The target is a DUF2188 domain-containing protein from Bradyrhizobium.

Target sequence: MAGVQYFVTRYKGQWAVSLKDVYSGPYATEQEAIGVAVESAHEQGQAGNDAQVLVQGHDNRFRSEWVYGCDPYPPG

Starting antibody Fv, numbered sequentially along each chain: VH: EVQLVESGGGLVQPGGSLRLSCATSGFTFSSDYMSWVRQAPGKGLVWIGEVNPTGTTINYTPSLKDQFTISRDNAKNTLYLQMNSLRAEDTAVYYCTRRSLRFSSDGFQYVDYWGQGTLVTVSS VL: DIQMTQSPSSLSASVGDRVTITCRASQDVWLILNWYQQKPGKAPKLLIYYASTLQSGVPSRFSGSGSGTDFTFTISSLQPEDIATYYCQQRYYGYKTFGQGTKLEIK

Predicted starting complex, target first:
Amino acid sequence: MAGVQYFVTRYKGQWAVSLKDVYSGPYATEQEAIGVAVESAHEQGQAGNDAQVLVQGHDNRFRSEWVYGCDPYPPG
Amino acid sequence: EVQLVESGGGLVQPGGSLRLSCATSGFTFSSDYMSWVRQAPGKGLVWIGEVNPTGTTINYTPSLKDQFTISRDNAKNTLYLQMNSLRAEDTAVYYCTRRSLRFSSDGFQYVDYWGQGTLVTVSS
Amino acid sequence: DIQMTQSPSSLSASVGDRVTITCRASQDVWLILNWYQQKPGKAPKLLIYYASTLQSGVPSRFSGSGSGTDFTFTISSLQPEDIATYYCQQRYYGYKTFGQGTKLEIK
């Protein structure tokens, strides 16, 4: 059962959410983009899939921000 | 073509029960959240509840949860609303709705579809 | 329960006017806020999701802003076909809540 990974990335001074090569955004803040990604990951989990959200840091490395089944929904 | 068609509305006496159905086609029913929303004549929208894609989680507006039961049959692509102990204030148009967040080859889509509604009238 | 309060409850405006409707949540709903349009005799239609993102096919004269508890919906230049009742809806919590609606008429 393959997991679904949502990426929150910087985009032209704003933020975007992506799954594979598909993008949603731009969003004005990291928090807004995280909110969208978490809702998307939660819907995947509610449909029976593993899902998580990864966020691009200032060093361009990604951190785990939210994991379905481990972190609360809504986040908070 | 996406279709959501509500049925089962009509006239019912106070204290009675009705079961509404929402027959769906044109999308993968088992992948989406399904919901019921009602609107009394001349009044605003009231969210009743929703069921997740697998049918394992059902959420209700707290004040309505003892009166209504939502279920889905993924084999028949049909959503149901069981309404019990009906009162005059339950008179409304009942809408079936579909929602999903989609990351597809066509881009990001916020899927939101509504049926045309079915009228339930609770009157002696 | 979270309550969503719209202002005003009704308004009249002329074609070409800028129209503004507000929605206040009794608790923080972040950006998880929709705006719906409902024309008489029709089912509601989603115009805006995530407070400010236009649904596909929605004219650019519609816009939304805000986060947290205070949200604004704007029609930049009112058109005759915009006669409708407008609803905000929070989706942040496990149950969803509509505002009471704002009925918009053309003078």
């Amino acid at each position: 059962m393959a997991g679904v990974q949502y990426f929150v990335t910087r985009y032209k001074g704003q933020w975007a959410v992506s799954l594979k090569d598909v993008y949603s955004g731009p969003y004005a803040t990291e928090q807004e983009a995280i909110g969208v990604a978490v809702e998307s990951a939660h819907e995947q989990g509610q449909a029976g899939n593993d899902a998580q959200v990864l966020v691009q840091g200032h060093d361009n490395r990604f951190r785990s921000e939210w994991v379905y089944g481990c972190d609360p929904y809504p986040p908070g | 073509e996406v279709q959501l068609v509500e049925s089962g509305g009509g006239l019912v006496q106070p204290g009675g029960s009705l079961r509404l159905s929402c027959a769906t086609s044109g999308f993968t029913f088992s992948s989406d959240y399904m919901s019921w929303v009602r609107q009394a004549p001349g009044k605003g929208l009231v969210w009743i509840g929703e069921v997740n894609p697998t049918g394992t989680t059902i959420n209700y507006t707290p004040s309505l949860k003892d009166q209504f039961t939502i279920s889905r049959d993924n084999a028949k692509n049909t959503l149901y609303l069981q309404m019990n102990s009906l009162r005059a204030e339950d008179t409304a148009v009942y809408y079936c709705t579909r929602r999903s967040l989609r990351f597809s080859s066509d881009g990001f889509q916020y899927v939101d579809y509504w049926g045309q509604g079915t009228l339930v009238t609770v009157s002696s | 329960d979270i309550q969503m309060t719209q202002s005003p409850s009704s308004l009249s405006a002329s074609v070409g006017d800028r129209v503004t409707i507000t929605c206040r949540a009794s608790q923080d709903v972040w950006l998880i806020l929709n705006w719906y349009q409902q024309k008489p005799g029709k089912a509601p239609k989603l115009l805006i999701y995530y407070a400010s993102t236009l649904q596909s096919g929605v004219p650019s004269r519609f816009s939304g802003s805000g986060s947290g508890t205070d949200f604004t919906f704007t029609i930049s230049s009112l058109q005759p076909e915009d006669i409708a009742t407008y609803y905000c809806q929070q989706r942040y919590y496990g149950y969803k809540t509509f505002g009471q609606g704002t009925k918009l008429e053309i003078k």

All structures and outcomes described here were computed, and none was measured in the laboratory.

In step 1, heavy P53W + heavy S100K + light L31Y was predicted to be strongly deleterious. In the parent sequence, heavy P53 of CDR-H2 rested on target A47, heavy S100 of CDR-H3 grazed target E43, and light L31 of CDR-L1 lay against target E32. All three side chains grew, so crowding was possible, but the variant had no reliable pose to inspect.

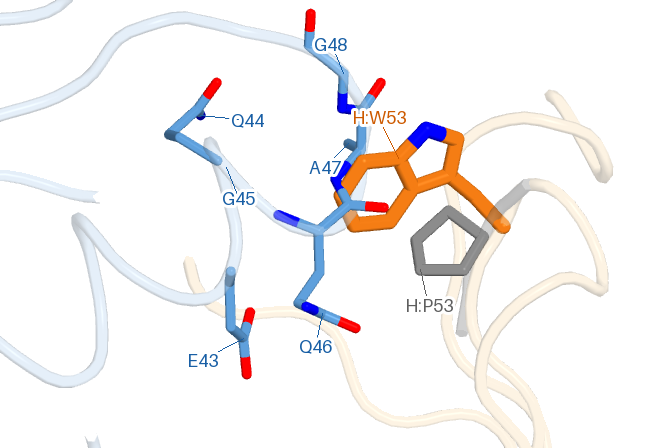
Heavy P53W is overlaid on the earlier pose near target Q46 and A47, with the old side chain gray, the new one orange and target residues blue. In every panel, a dashed line is a polar contact in that particular model; the text counts only contacts that most of the models share.

In step 2, heavy S105L + light Y50H gave a better predicted binder. In CDR-L2, light H50 kept the tyrosine's hydrogen bond to E39 and its contact with V36, both on the target helix, so a smaller polar ring apparently sufficed. Heavy L105 in CDR-H3, like the serine, only brushed target V22. Light I32 gained contact with target V36, while light R91 lost its salt bridge to target E39. Neither substitution could be credited alone, and both entered the parent sequence.

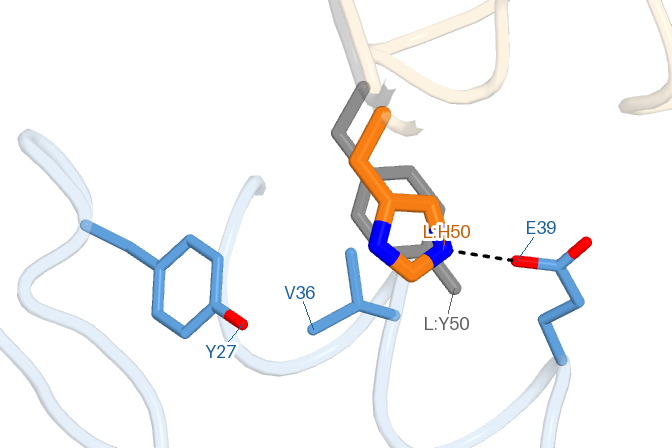
Light Y50H is shown with target V36 and E39.

In step 3, heavy P53M + heavy F103L was expected to hurt considerably. Heavy F103 of CDR-H3 had covered a largely hydrophobic patch on the target strands, including Y6, V17, L19 and V22. Leucine offered less surface, but no dependable pose emerged to show which substitution mattered.

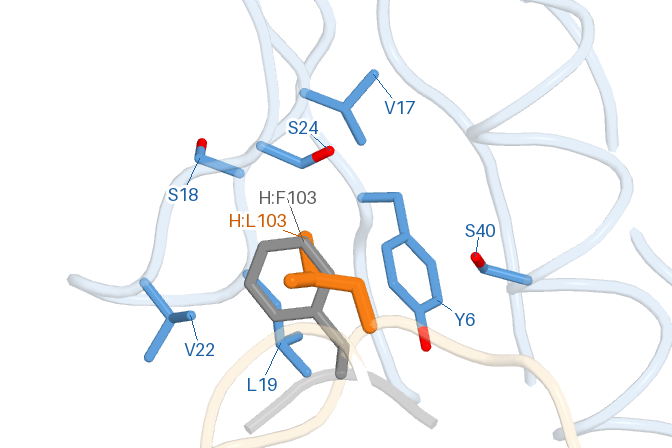
Heavy F103L is shown with target Y6, V17, L19 and V22.

In step 4, heavy P53M + heavy L101V + light I32F was predicted to be beneficial. The flexible heavy M53 reached target Q46 as well as A47. In CDR-H3, heavy V101 traded contact with target S40 for E43 and kept its backbone hydrogen bond to E43. In CDR-L1, light F32 lay against target G35 and E39; a glycine leaves room on a helix for a ring. The light R91 salt bridge returned, although heavy N52 and T57 each lost a hydrogen bond to target Q46. All three substitutions were carried forward.

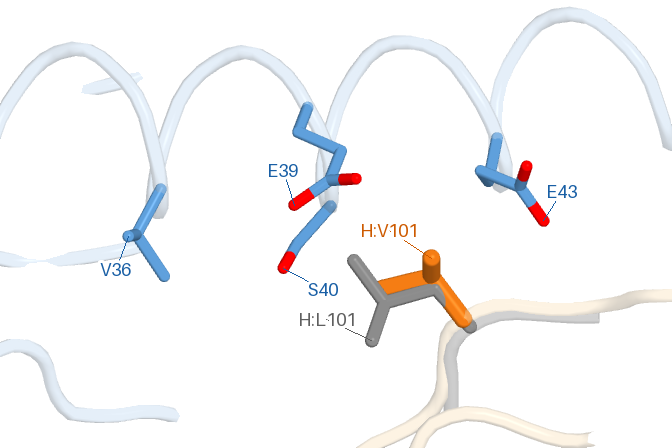
Heavy L101V is shown with target E39, S40 and E43.

In step 5, heavy T54S + heavy F103P produced a much poorer predicted binder. The pose changed: heavy P103 left the strands for target S40 and E43, and heavy position 54 in CDR-H2 moved from the edge of target Q46 and A47 toward E32. Proline, short and rigid, probably could not anchor the loop.

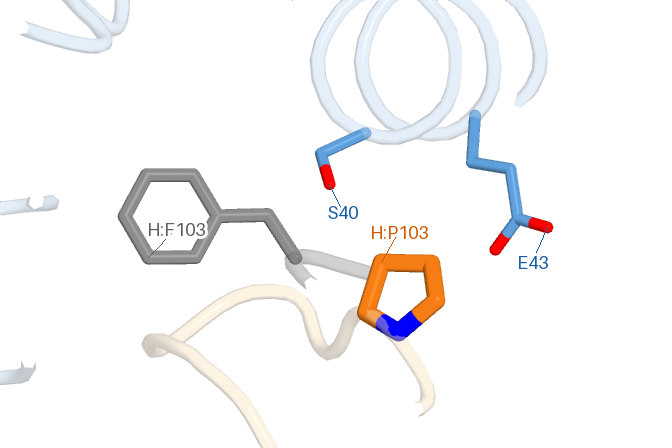
Heavy F103P is shown near target S40 and E43, with the old binder overlaid on the new pose.

In step 6, heavy F103L was predicted to be very harmful. With the ring gone from the target's strand patch, the model could not place the antibody with confidence. Leucine was evidently no adequate replacement in this parent sequence.

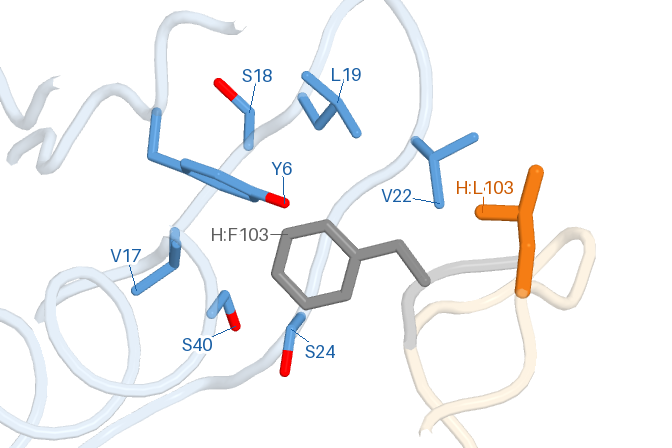
Heavy F103L is overlaid on the earlier pose beside target Y6, V17, L19 and V22.

In step 7, heavy M53P + heavy V101L + heavy F103R was predicted to destabilize the complex severely. The two restored residues still met the target helix, but heavy R103 made no lasting contact, and heavy F108 moved onto target Y6 and V17. A charged side chain was probably ill suited to that patch.

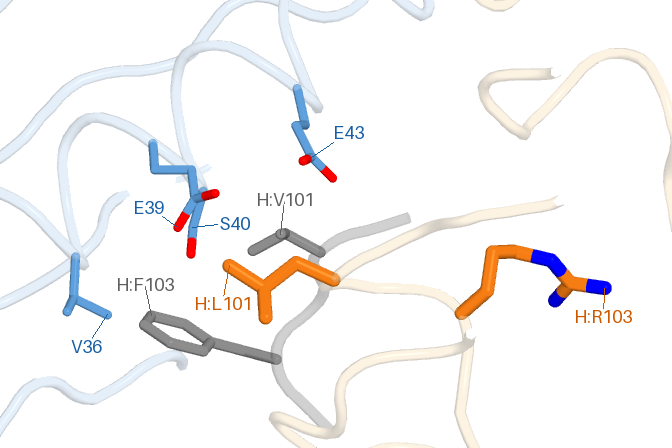
Heavy F103R + heavy V101L is shown near target E39, S40 and E43, with the old binder overlaid on the new pose.

In step 8, heavy Y33A + light W30L + light H50Q was expected to hurt badly. Alanine in CDR-H1 gave up the tyrosine's contact with target E43 and hydrogen bond to Q46. In CDR-L1, light L30 reached target Q31 and E32 but lost the tryptophan's hold on G35, P75 and G76. Light Q50 did not hydrogen-bond to target E39. Any of these losses could have contributed.

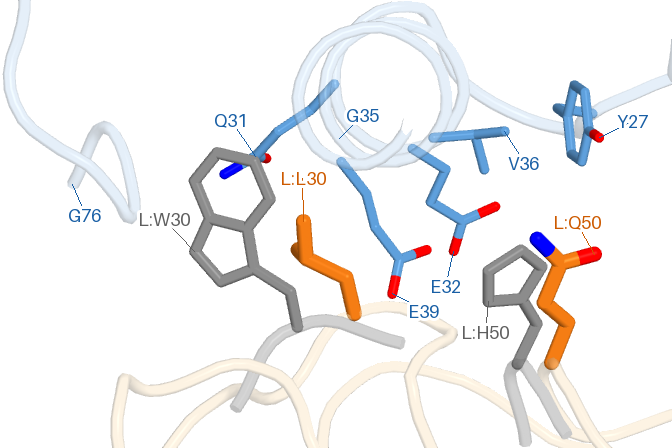
Light W30L + light H50Q is shown with target Q31, E32, G35 and E39.

In step 9, heavy T54R + light R91H was predicted to be highly deleterious. No trustworthy pose was found. Histidine, shorter and mostly uncharged, was unlikely to reproduce the salt bridge from light R91 in CDR-L3 to target E39, though the new heavy arginine near target A47 may also have interfered.

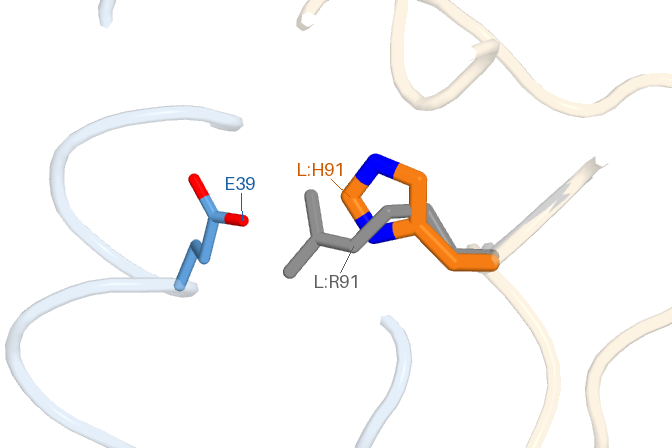
Light R91H is overlaid on the earlier pose beside target E39.

In step 10, heavy F103L + heavy Y110E gave a far poorer predicted binder. Again there was no reliable pose. Heavy Y110 of CDR-H3 had skirted target E39, which could repel a glutamate, but step 6 showed that heavy F103L alone could account for the result.

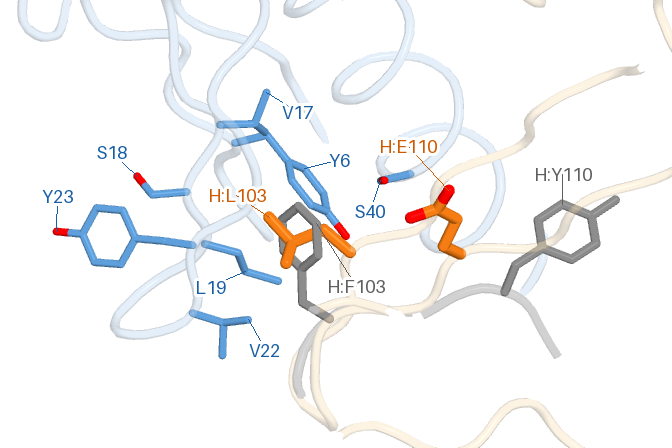
Heavy F103L + heavy Y110E is shown with target Y6, L19, V22 and S40.

In step 11, heavy M53Y + heavy V101I + light W30Y was predicted to be markedly harmful. Heavy Y53 still met target Q46 and A47. Heavy I101 stayed against target E39 and E43 but lacked the backbone hydrogen bond, and light Y30 retained only target Q31, releasing G35, P75 and G76. Chemically conservative substitutions thus cost specific interactions.

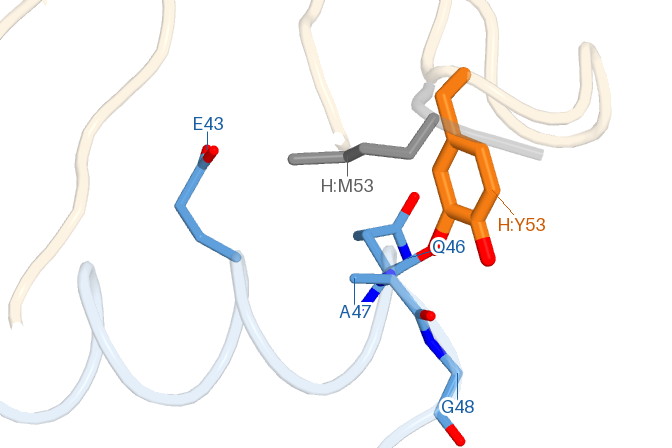
Heavy M53Y is shown with target E43, Q46 and A47.

In step 12, heavy F103L + light A51I was predicted to stabilize the complex. Heavy L103 covered much of the strand patch and added backbone hydrogen bonds to target Y6 and S40, while neighboring heavy R102 gained a salt bridge to target E43. The only difference from step 6 was light A51I, so this CDR-L2 substitution made the leucine acceptable. Neither alanine nor isoleucine touched the target steadily, so the contacts left the rescue unexplained; an indirect effect on loop shape was possible. The pair joined the parent sequence.

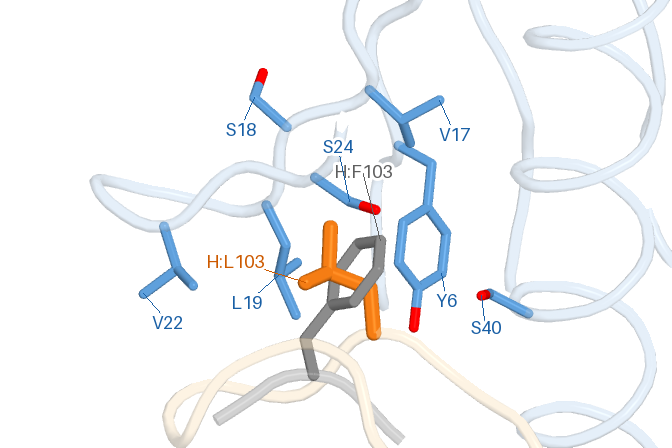
Heavy F103L is shown with target Y6, V17, L19 and S40.

In step 13, heavy L103V + light W30N was expected to hurt greatly. Heavy V103 reached only target L19 and V22 and lost the backbone hydrogen bonds. Light N30 abandoned target Q31, G35 and P75. Both side chains were probably too short for their sites.

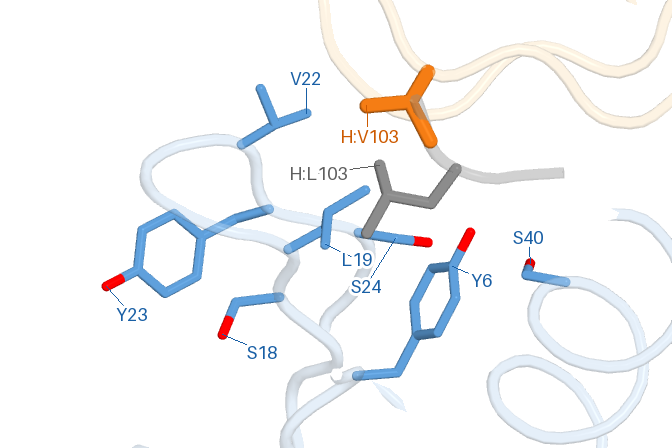
Heavy L103V is shown with target Y6, L19, V22 and S40.

In step 14, heavy T54I was predicted to be helpful. Threonine had only skimmed the end of the target helix, whereas isoleucine settled against A47, and heavy N52 regained its hydrogen bond to the target Q46 backbone. A larger nonpolar group plausibly suited the alanine methyl, outweighing the contact lost between light W30 and target Q31. The substitution was retained.

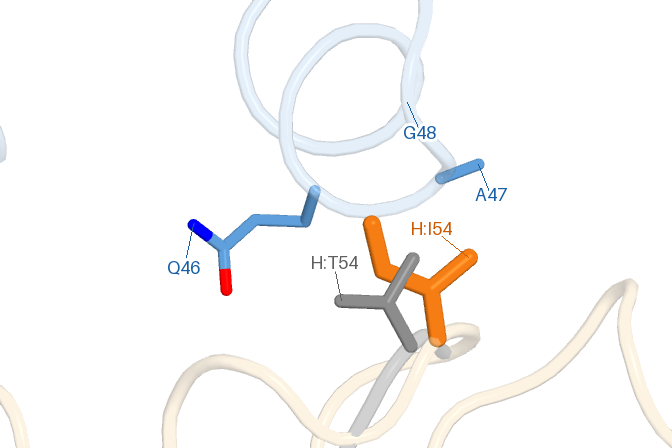
Heavy T54I is shown with target Q46, A47 and G48.

In step 15, heavy M53P + heavy V101L + heavy L103I yielded a much poorer predicted binder. Heavy P53 missed target E43, while heavy L101 kept the valine's contacts. Heavy I103 lost target V17, S18 and S24 along with the backbone hydrogen bonds, and the heavy R102 salt bridge disappeared. Branching next to the backbone, as with valine in step 13, may have disfavored this loop conformation.

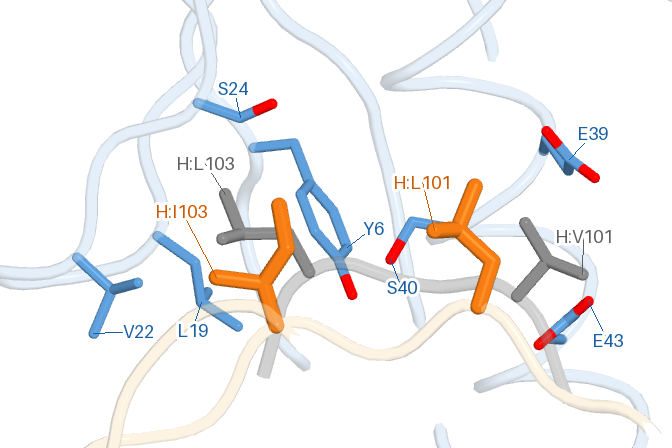
Heavy L103I + heavy V101L is shown with target Y6, L19, E39 and E43.

In step 16, heavy M53S + heavy L105F + heavy G107M was predicted to destabilize the complex substantially. Serine shortened a side chain spanning target E43, Q46 and A47. The others added bulk to CDR-H3, where heavy L105 now lay on target L19 and K20 and heavy G107 grazed target V22. Without a dependable pose, the cause remained open.

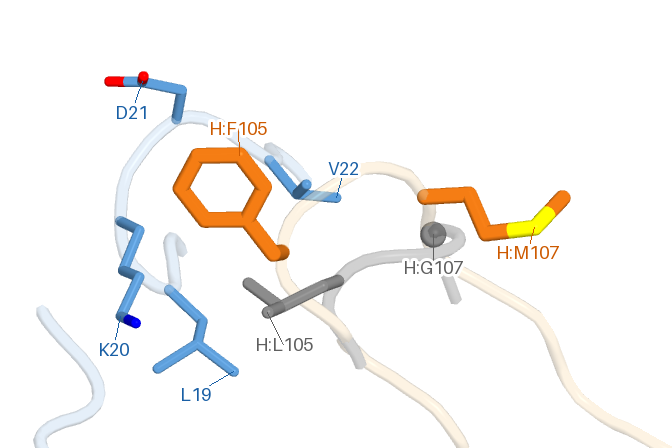
Heavy L105F + heavy G107M is shown with target L19, K20 and V22.

In step 17, heavy S100D + light Y92D was predicted to be strongly deleterious. The variant could not be placed reliably. One aspartate risked repulsion from target E43, and the other removed the CDR-L3 ring resting on target P74.

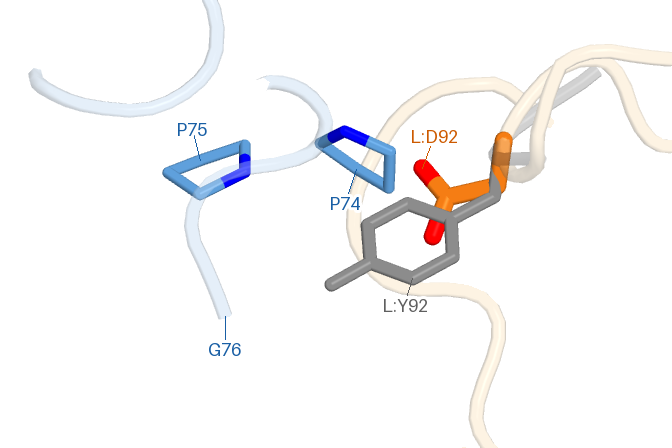
Light Y92D is overlaid on the earlier pose beside target P74 and P75.

In step 18, heavy N52A + heavy L103F was expected to hurt severely. In CDR-H2, alanine still touched target Q46 but could not make the asparagine's hydrogen bonds. Heavy F103 spread over more of the strands, yet its backbone bonds to target Y6 and S40 were absent, as was the heavy R102 salt bridge. Broader coverage apparently did not repay these polar losses.

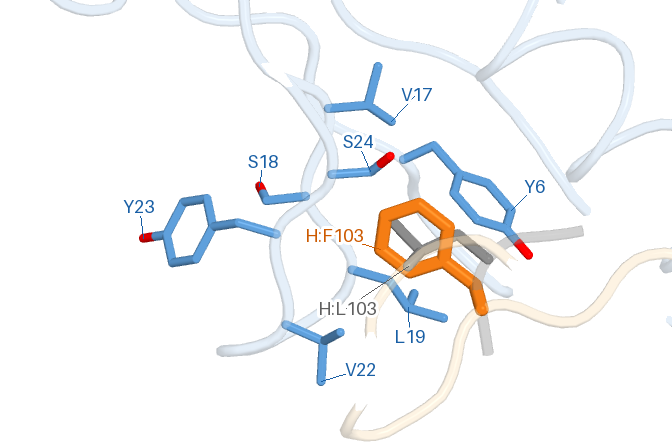
Heavy L103F is shown with target Y6, V17, L19, V22 and Y23.

The best design was that of step 14, a far better predicted binder than the start, with a confidently modelled interface. It carried heavy P53M + T54I + L101V + F103L + S105L and light I32F + Y50H + A51I.

Final sequence: VH: EVQLVESGGGLVQPGGSLRLSCATSGFTFSSDYMSWVRQAPGKGLVWIGEVNMIGTTINYTPSLKDQFTISRDNAKNTLYLQMNSLRAEDTAVYYCTRRSVRLSLDGFQYVDYWGQGTLVTVSS VL: DIQMTQSPSSLSASVGDRVTITCRASQDVWLFLNWYQQKPGKAPKLLIYHISTLQSGVPSRFSGSGSGTDFTFTISSLQPEDIATYYCQQRYYGYKTFGQGTKLEIK

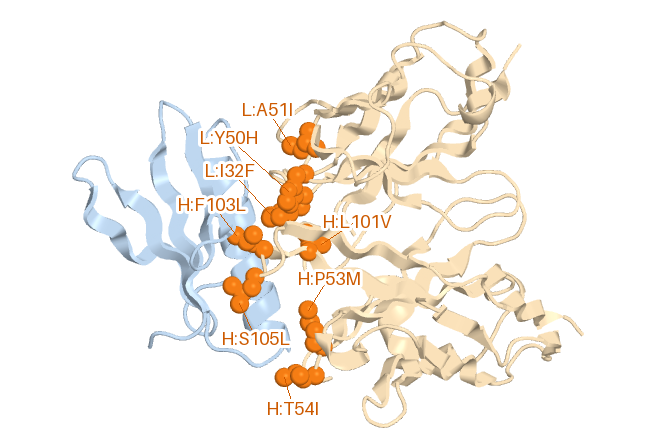
The final complex is shown with the target pale blue, the binder pale orange and side chains that differ from the start as orange spheres.

The predictions favor a binder that grips the target's helix and adjacent strands together. The helix glutamates want positive or hydrogen-bonding partners: light R91 and H50 for target E39, and heavy R99, R102 and the backbone of heavy V101 for target E43. At the end of the helix, heavy Y33 and N52 hydrogen-bond to target Q46, while nonpolar heavy M53 and I54 cover target A47. The strand patch around target Y6, V17 and L19 favors a sizeable hydrophobe at heavy 103, either phenylalanine or, when accompanied by light I51, leucine. Aromatic light W30, F32 and Y92 suit target G35, the flank of E39 and the C-terminal prolines.

The predictions argue against proline, arginine or beta-branched residues at heavy 103, acidic groups near the target glutamates, smaller residues at light 30, and removal of the hydrogen-bonding partners of target Q46. Most of these were tested only in combination, so their individual costs remain inferred.